The target was a type III toxin-antitoxin system toxin of the ToxN/AbiQ family from Bacillota, possibly a single domain of it: MSKFKFYDIDENYIDYLKTFDHQVPNIRYSKYNKFFCGIILQVGQHNYFAPVTSLTKKQRTNFLIYDKGRTVSSIRFSFMVPAVPEVVTVKDFSKLPQTYRDLLNAELKYCNQNVDKIYKKAEEVYKIGTNSNHPLFYTCCNFKLLEEKSIEYLSLIANRQVAATDENQSPS

The starting binder was a nanobody (VHH), numbered sequentially along its chain: QVQLVESGGGLVQVGGSLRLSCVVSGSIPDYYIMGWYRQAPGKRREMVADIFPSGNTNYAGSVKGRFTISRDNAKKTSYLQMNNVKPEDTGVYYCRLLSYNSYWGQGTQVTVSS

Backbone model:
């Protein structure tokens, strides 16, 4: 069973997804970009990543993170996104200020102590976000649409890299 | 069915400046990357710069600091500002729209002379 890590997701990819689904989270903040806990769910070929935020209010669609008996953050599964390996990077804590690094390590430790609960919540929220009759359906990202768009993004970045070949440079 | 029309090419002196424009029309995708590529005689077409809808930019090392790509999403137009041009910048410059598919303009000649 793989342990969770925290990831940064490529800003261009998130902006791409937001073009199609306004529920996709903003990741640009004044001090630190939002990071993601993953891989918290696998659906076919799709790996899901969920943002970790400072929200400490319990919701049906989140998982509270505790450090030293206090809630410090939450995983927000309603905003989880599928992402391909090309757009995710394991978050590097080593250059962060010590207090922030200590918080991230404590949060990550708590997540890895609760793997089964996190997987179960992610699966529950995926079912919510793919069932249009569920009362919380519209609070979720459009997971099926984002799965389609994640695959299309692979084609986009591949075509970007192959721009200078005869296959892509036929005149007229 | 996407159409790209470049303009602004021509003769420019070494150290001078030139601004290329690319107007996009037709059935434009909701998400697309705009790019500028160039091809010198006897060489492969190479990326010069591209720009994401967010405004994030990428440049070839040979033009970094001298060229600036921009886009006006409302006008469906991409620009390449070429400053401090060098003889090696001579070539045909192509505008590219990249989404699921790739579309190219016809190209505009840029010639750098002393």

All structures and outcomes described here were computed, and none was measured.

The binder was first altered by Ser54Gly+Leu98Val, and its predicted grip on the target tightened. In CDR2, Ser54 had only grazed target Asn12, Asp15 and Arg28, and glycine kept a marginal contact with Asp15. In CDR3, the shorter valine still packed against target Arg160 but exchanged Leu156 for Asn159. Binder Tyr31 lost contact with Phe20, while the backbone of Ser99 gained a hydrogen bond to target Asn159 and Tyr100 gained others to Tyr16 and Glu152. The smaller side chains may have let CDR3 settle against the target's helices, although neither was tested alone. This variant became the current lead.

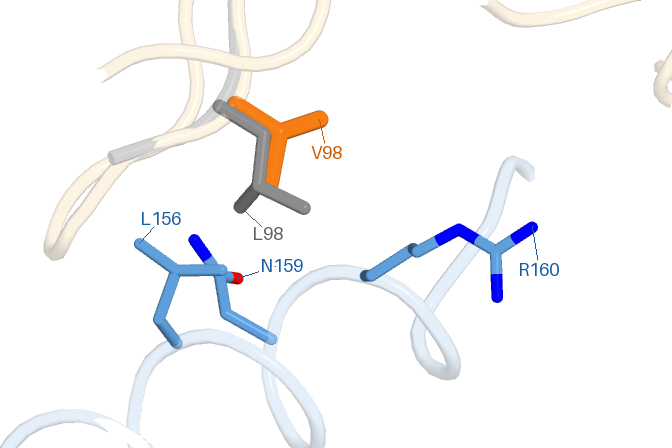
Leu98Val is shown beside target Leu156, Asn159 and Arg160, with the old side chain in gray, the new one in orange and target residues in blue. Dashes in these pictures mark polar contacts in a single prediction; a bond that most other predictions lack is treated as absent in the text.

On the next prediction, Ile33Leu+Tyr100Arg would make binding much weaker. Ile33, in CDR1, had rested on target Leu156, and Tyr100 had both packed against Glu152 and hydrogen-bonded to it and Tyr16. Arginine could in principle pair with the glutamate, but it lacks the aromatic ring, and leucine branches differently from isoleucine. The variant could not be placed reliably, so the cause remained unresolved and the current lead stood.

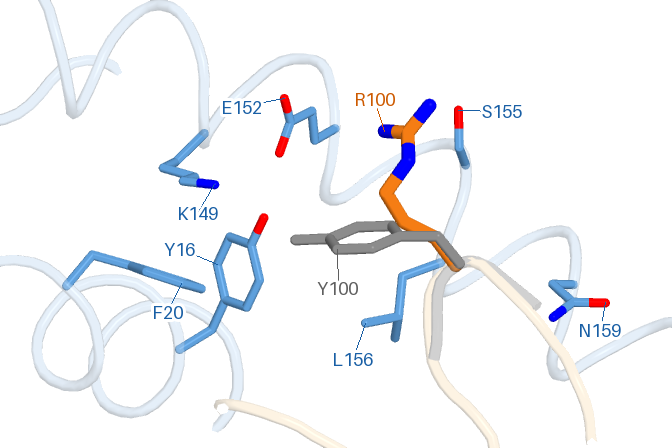
Tyr100Arg is overlaid on the earlier pose near target Tyr16, Glu152 and Asn159.

Tyr31Leu+Asn58Pro was predicted to bind far less well than the current lead. Tyr31, in CDR1, had covered a largely nonpolar patch formed by target Tyr16, Thr19 and Leu156, whereas Asn58, in CDR2, had only brushed Arg160. Leucine may have been too small for that patch, and proline may have strained the backbone, but no dependable pose emerged to distinguish these possibilities.

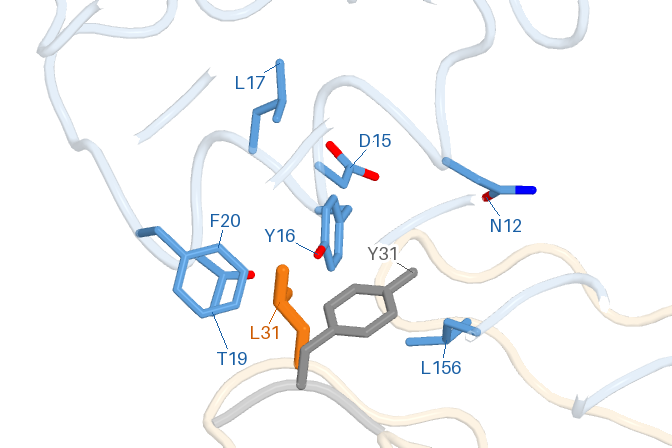
Tyr31Leu is overlaid on the earlier pose near target Tyr16, Thr19, Phe20 and Leu156.

For the Tyr31Ile+Phe52Leu variant, the computed strength of binding shrank. Phe52, in CDR2, had packed against target Asn12 and Arg160. With both aromatic rings gone, the nanobody adopted a different pose, in which Ile31 lay against target Thr53 and Ser54 and made a backbone hydrogen bond with the target's own Tyr100, while Leu52 scarcely reached Asp67 and Leu103. Hydrophobic character alone seemed insufficient to hold the original site.

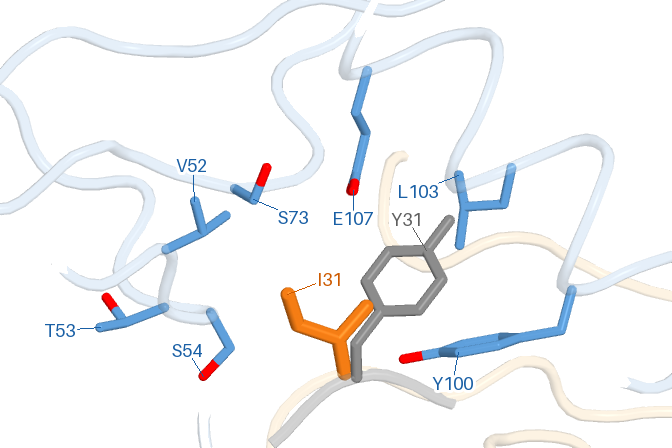
Tyr31Ile is shown near target Thr53, Ser54 and Tyr100, with the old binder overlaid on the new pose.

Introducing Tyr31Glu+Tyr100Phe loosened the modelled grip considerably. The pose shifted, with Glu31 forming a salt bridge to target Lys5 and Phe100 lying against Asp92. A carboxylate was presumably ill suited to the patch Tyr31 had occupied, and phenylalanine lacked the hydroxyl with which tyrosine could bond to target Tyr16 and Glu152. The new salt bridge evidently did not compensate.

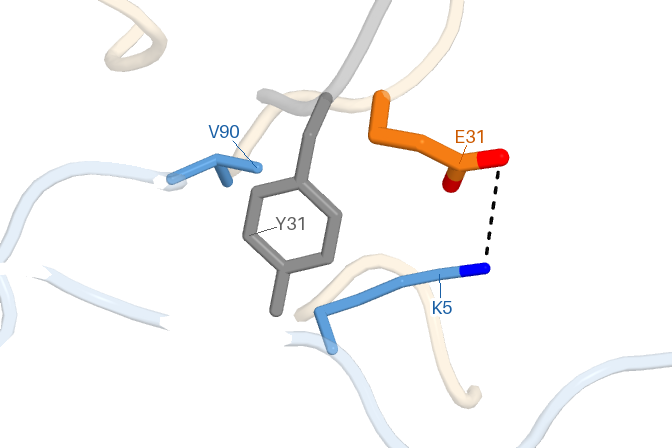
Tyr31Glu is shown near target Lys5 and Val90, with the old binder overlaid on the new pose.

According to the prediction, Tyr31Glu+Ile33Leu would weaken binding greatly. Both original residues had packed against target Leu156, so the pair probably disturbed one hydrophobic contact from two sides, adding a charge at one position and changing the shape at the other. No reliable arrangement of the complex was found.

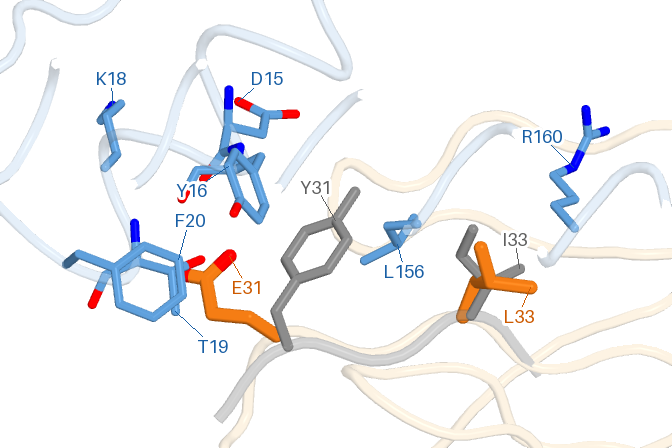
Tyr31Glu+Ile33Leu is overlaid on the earlier pose near target Tyr16, Thr19, Leu156 and Arg160.

The expected binding of Tyr100Lys+Asn101His fell well short of the current lead's. Lys100 made a backbone hydrogen bond with target Asn159 but reproduced neither the tyrosine's bonds to Tyr16 and Glu152 nor its packing, and it formed no salt bridge with the glutamate. His101, like the asparagine before it, hardly met Asn159. The loss therefore seemed to lie mainly at position 100, where a charge complementary to the target did not replace a phenolic ring.

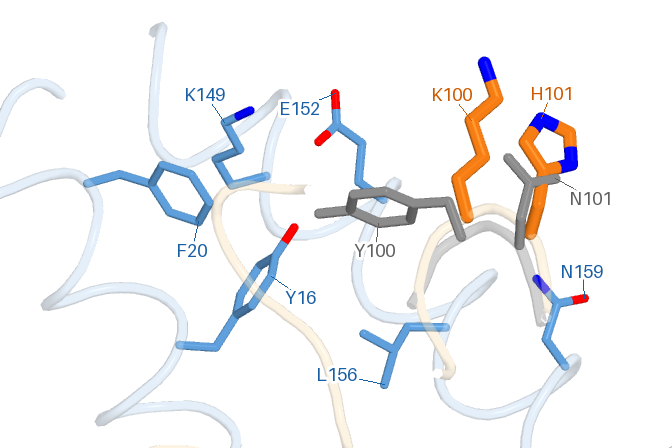
Tyr100Lys+Asn101His is shown beside target Tyr16, Glu152 and Asn159.

With Ile33Thr+Phe52Tyr, predicted binding strength dropped steeply, and the nanobody had no well-defined position. Each mutation brought a hydroxyl to a packing contact, one against target Leu156 and the other against Asn12 and Arg160. Burying a hydroxyl without a hydrogen-bond partner is costly, which offered a plausible but unconfirmed explanation.

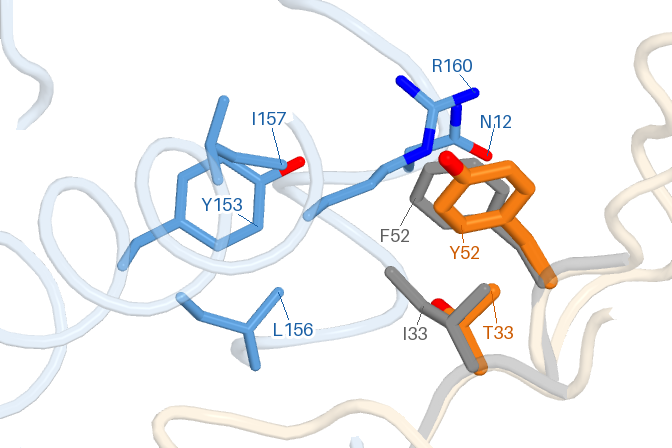
Ile33Thr+Phe52Tyr is overlaid on the earlier pose near target Asn12, Leu156 and Arg160.

The binder was next modified by Tyr31Ile+Tyr100Glu, which loosened its computed hold. In a shifted pose, Ile31 packed against target Phe20, binder Pro53 took up contacts with Tyr16 and Leu156, and Phe52 reached Tyr153. Glu100 made only a backbone hydrogen bond with target Asn159, and its charge would be expected to disfavor an approach to Glu152. The repacking may have offset part of the loss of the tyrosines, but the current lead was retained.

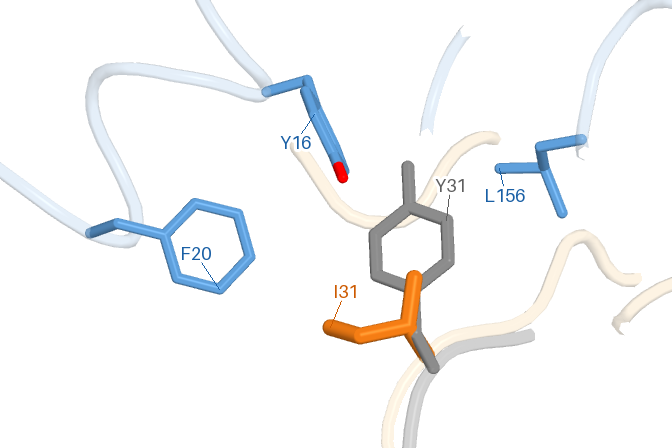
Tyr31Ile is shown near target Tyr16, Phe20 and Leu156, with the old binder overlaid on the new pose.

As modelled, Arg96Met+Val98Thr would make binding far weaker. Arg96, in CDR3, had hydrogen-bonded to the backbone of target Asn159 and Val162. Methionine instead packed against Ala163, as did framework Trp104. Thr98 kept valine's contacts with target Asn159 and Arg160 while making them more polar, and binder Tyr100 lost its bond to Tyr16. These changes did not reveal which mutation was responsible.

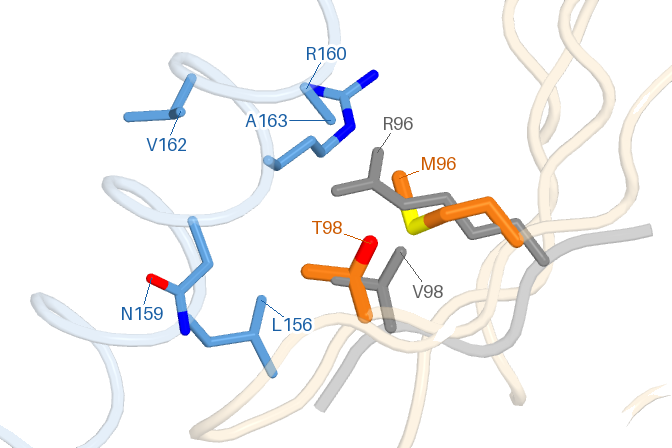
Arg96Met+Val98Thr is shown beside target Asn159, Arg160, Val162 and Ala163.

Asp30Thr+Arg96Gly was predicted to bind better than the current lead. In CDR1, Asp30 had only skimmed target Thr19 and Phe20, whereas the uncharged threonine packed against Phe20. Gly96 made no persistent contact, so the arginine's hydrogen bonds were dispensable in this combination. Framework Met47 and Trp104 gained packing against target Ala164 and Ala163, respectively, and Asn56 in CDR2 against Asn12. Removing a long side chain may have let the framework approach the helix, although the contribution of each mutation was not isolated. The variant became the current lead.

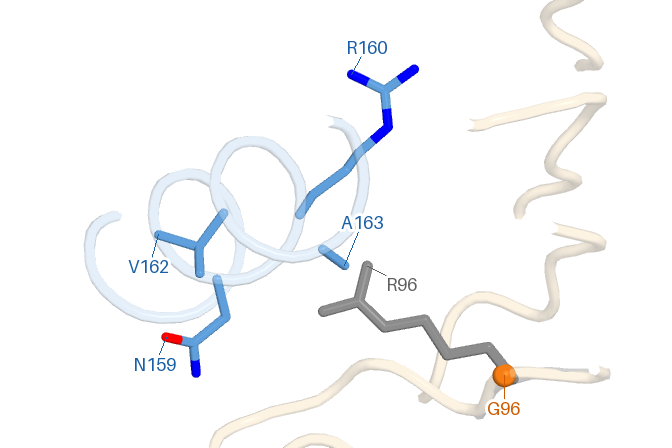
Arg96Gly is shown beside target Asn159, Arg160, Val162 and Ala163.

For Thr30Asp+Tyr31Lys, the modelled strength of binding declined sharply. The restored aspartate all but lost contact with target Phe20, and Lys31 lay along Tyr16, Thr19 and Phe20 without reaching Leu156. Binder Tyr100 lost its bond to Tyr16, and new contacts from Phe52 to Tyr153, Pro53 to Tyr16 and Asn56 to Asp15 did not make up the difference. Since earlier leads had tolerated Asp30, the lysine was the likelier main cause.

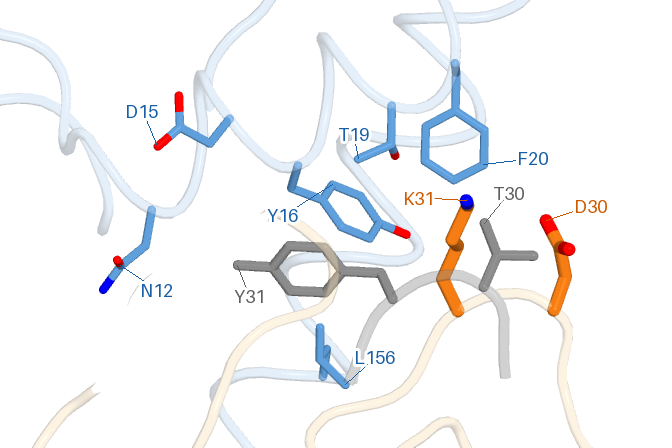
Thr30Asp+Tyr31Lys is shown beside target Tyr16, Thr19, Phe20 and Leu156.

Altering the binder by Tyr31Asn+Asn58Leu greatly relaxed its predicted grip and left no credible pose. Asn58 had made only a glancing contact with target Arg160, while a small polar amide at position 31 could hardly have covered Tyr16, Thr19 and Leu156. This pointed again to the missing tyrosine, without excluding an effect of the leucine.

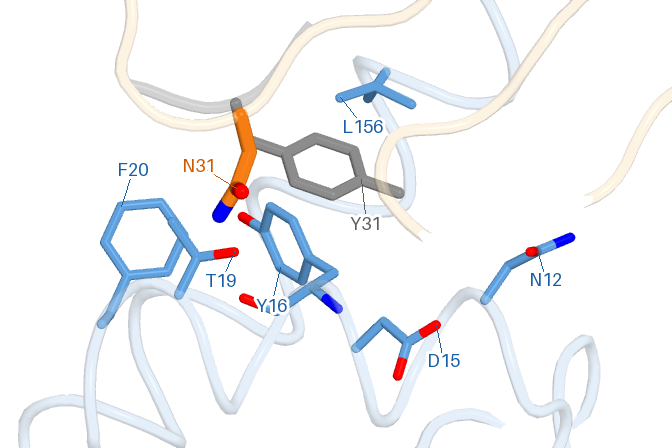
Tyr31Asn is overlaid on the earlier pose near target Tyr16, Thr19 and Leu156.

The calculation predicted that Thr30Asp+Asn56Lys would make binding weaker. Asp30 here remained against target Phe20. Lys56 preserved the asparagine's hydrogen bond to target Asn12 and added a salt bridge with Glu11, but it gave up the packing on Asn12 and came close to the like-charged Arg28. Binder Trp104 gained contact with Pro171, while Tyr100 lost its bonds to both Tyr16 and Glu152. Repulsion and these lost bonds may together have outweighed the salt bridge.

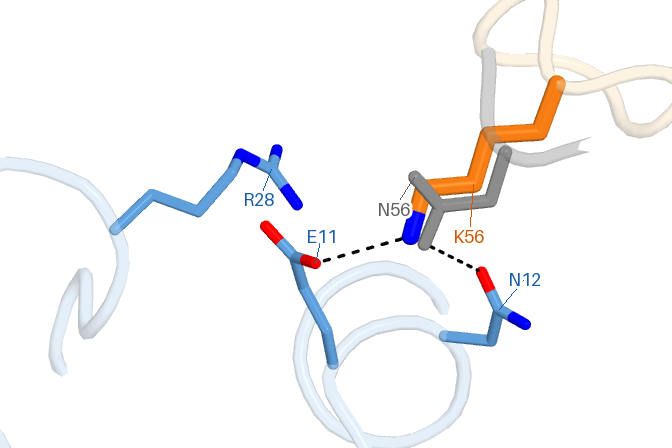
Asn56Lys is shown beside target Glu11, Asn12 and Arg28.

Gly54Ala+Ser99Lys was expected to bind much more poorly than the current lead. Gly54 had lain at the edge of the interface near target Asp15, and Ser99 had bonded to Asn159 through its backbone, which lysine could also have done. The old contacts thus did not explain the result, and the variant gave no trustworthy pose. Crowding or a change in loop conformation remained possible.

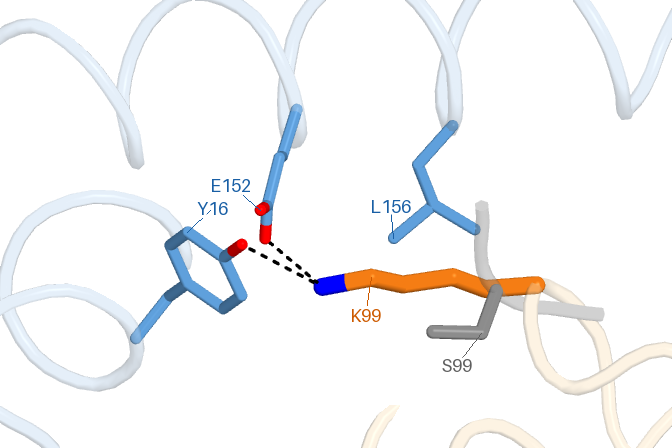
Ser99Lys is shown near target Tyr16, Glu152 and Leu156.

For the Tyr31Asn+Ile33Leu variant, computed binding strength fell markedly, and the complex could not be modelled with confidence. In the current lead, Ile33 packed against target Leu156 and Arg160, adjoining the patch under Tyr31, so both CDR1 contacts with Leu156 were probably disturbed. Every variant containing Leu33 had lacked a reliable pose, although each also carried a second mutation.

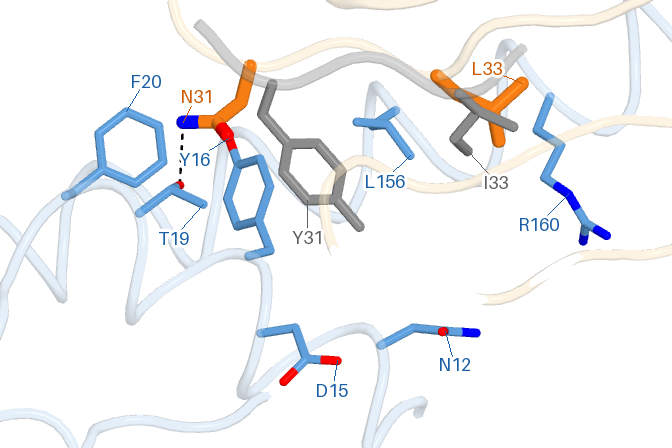
Tyr31Asn+Ile33Leu is shown near target Tyr16, Thr19, Leu156 and Arg160.

The best design overall was Asp30Thr+Ser54Gly+Arg96Gly+Leu98Val. It was predicted to bind far better than the starting nanobody, with moderate confidence in the modelled interface.

Its sequence was: QVQLVESGGGLVQVGGSLRLSCVVSGSIPTYYIMGWYRQAPGKRREMVADIFPGGNTNYAGSVKGRFTISRDNAKKTSYLQMNNVKPEDTGVYYCGLVSYNSYWGQGTQVTVSS

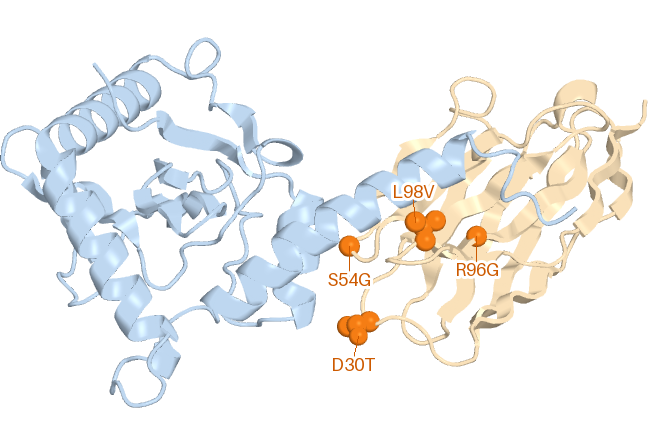
The whole final complex is shown with the target in pale blue, the binder in pale orange and the side chains that differ from the start as orange spheres.

Taken together, the predictions favored a binder that covered the target's helical surface with aromatic and compact nonpolar side chains. Tyr31 lay over target Tyr16, Thr19 and Leu156, and Tyr100 supplied both a ring and hydrogen bonds at Glu152 and Tyr16. Every variant replacing either tyrosine fared worse, though always with a second mutation. Around target Arg160, the preferred arrangement combined branched Ile33 and Val98, aromatic Phe52 and a salt bridge from Asp50. Neutral residues suited the edges, with Thr30 on target Phe20 and Asn56 bonded to Asn12, while the CDR3 backbone engaged Asn159.

Glycine at binder positions 54 and 96 accompanied the predicted gains. The framework completed the interface, with Tyr37 and Trp104 on target Ala163, Met47 on Ala164, Arg45 on Gln169 and Arg44 paired with Glu167. The predictions argued against charged or smaller residues at positions 31 and 100, against reshaping or adding polarity to the packing at 33 and 52, and against seeking a salt bridge where it brought a like charge near target Arg28 or sacrificed aromatic contacts.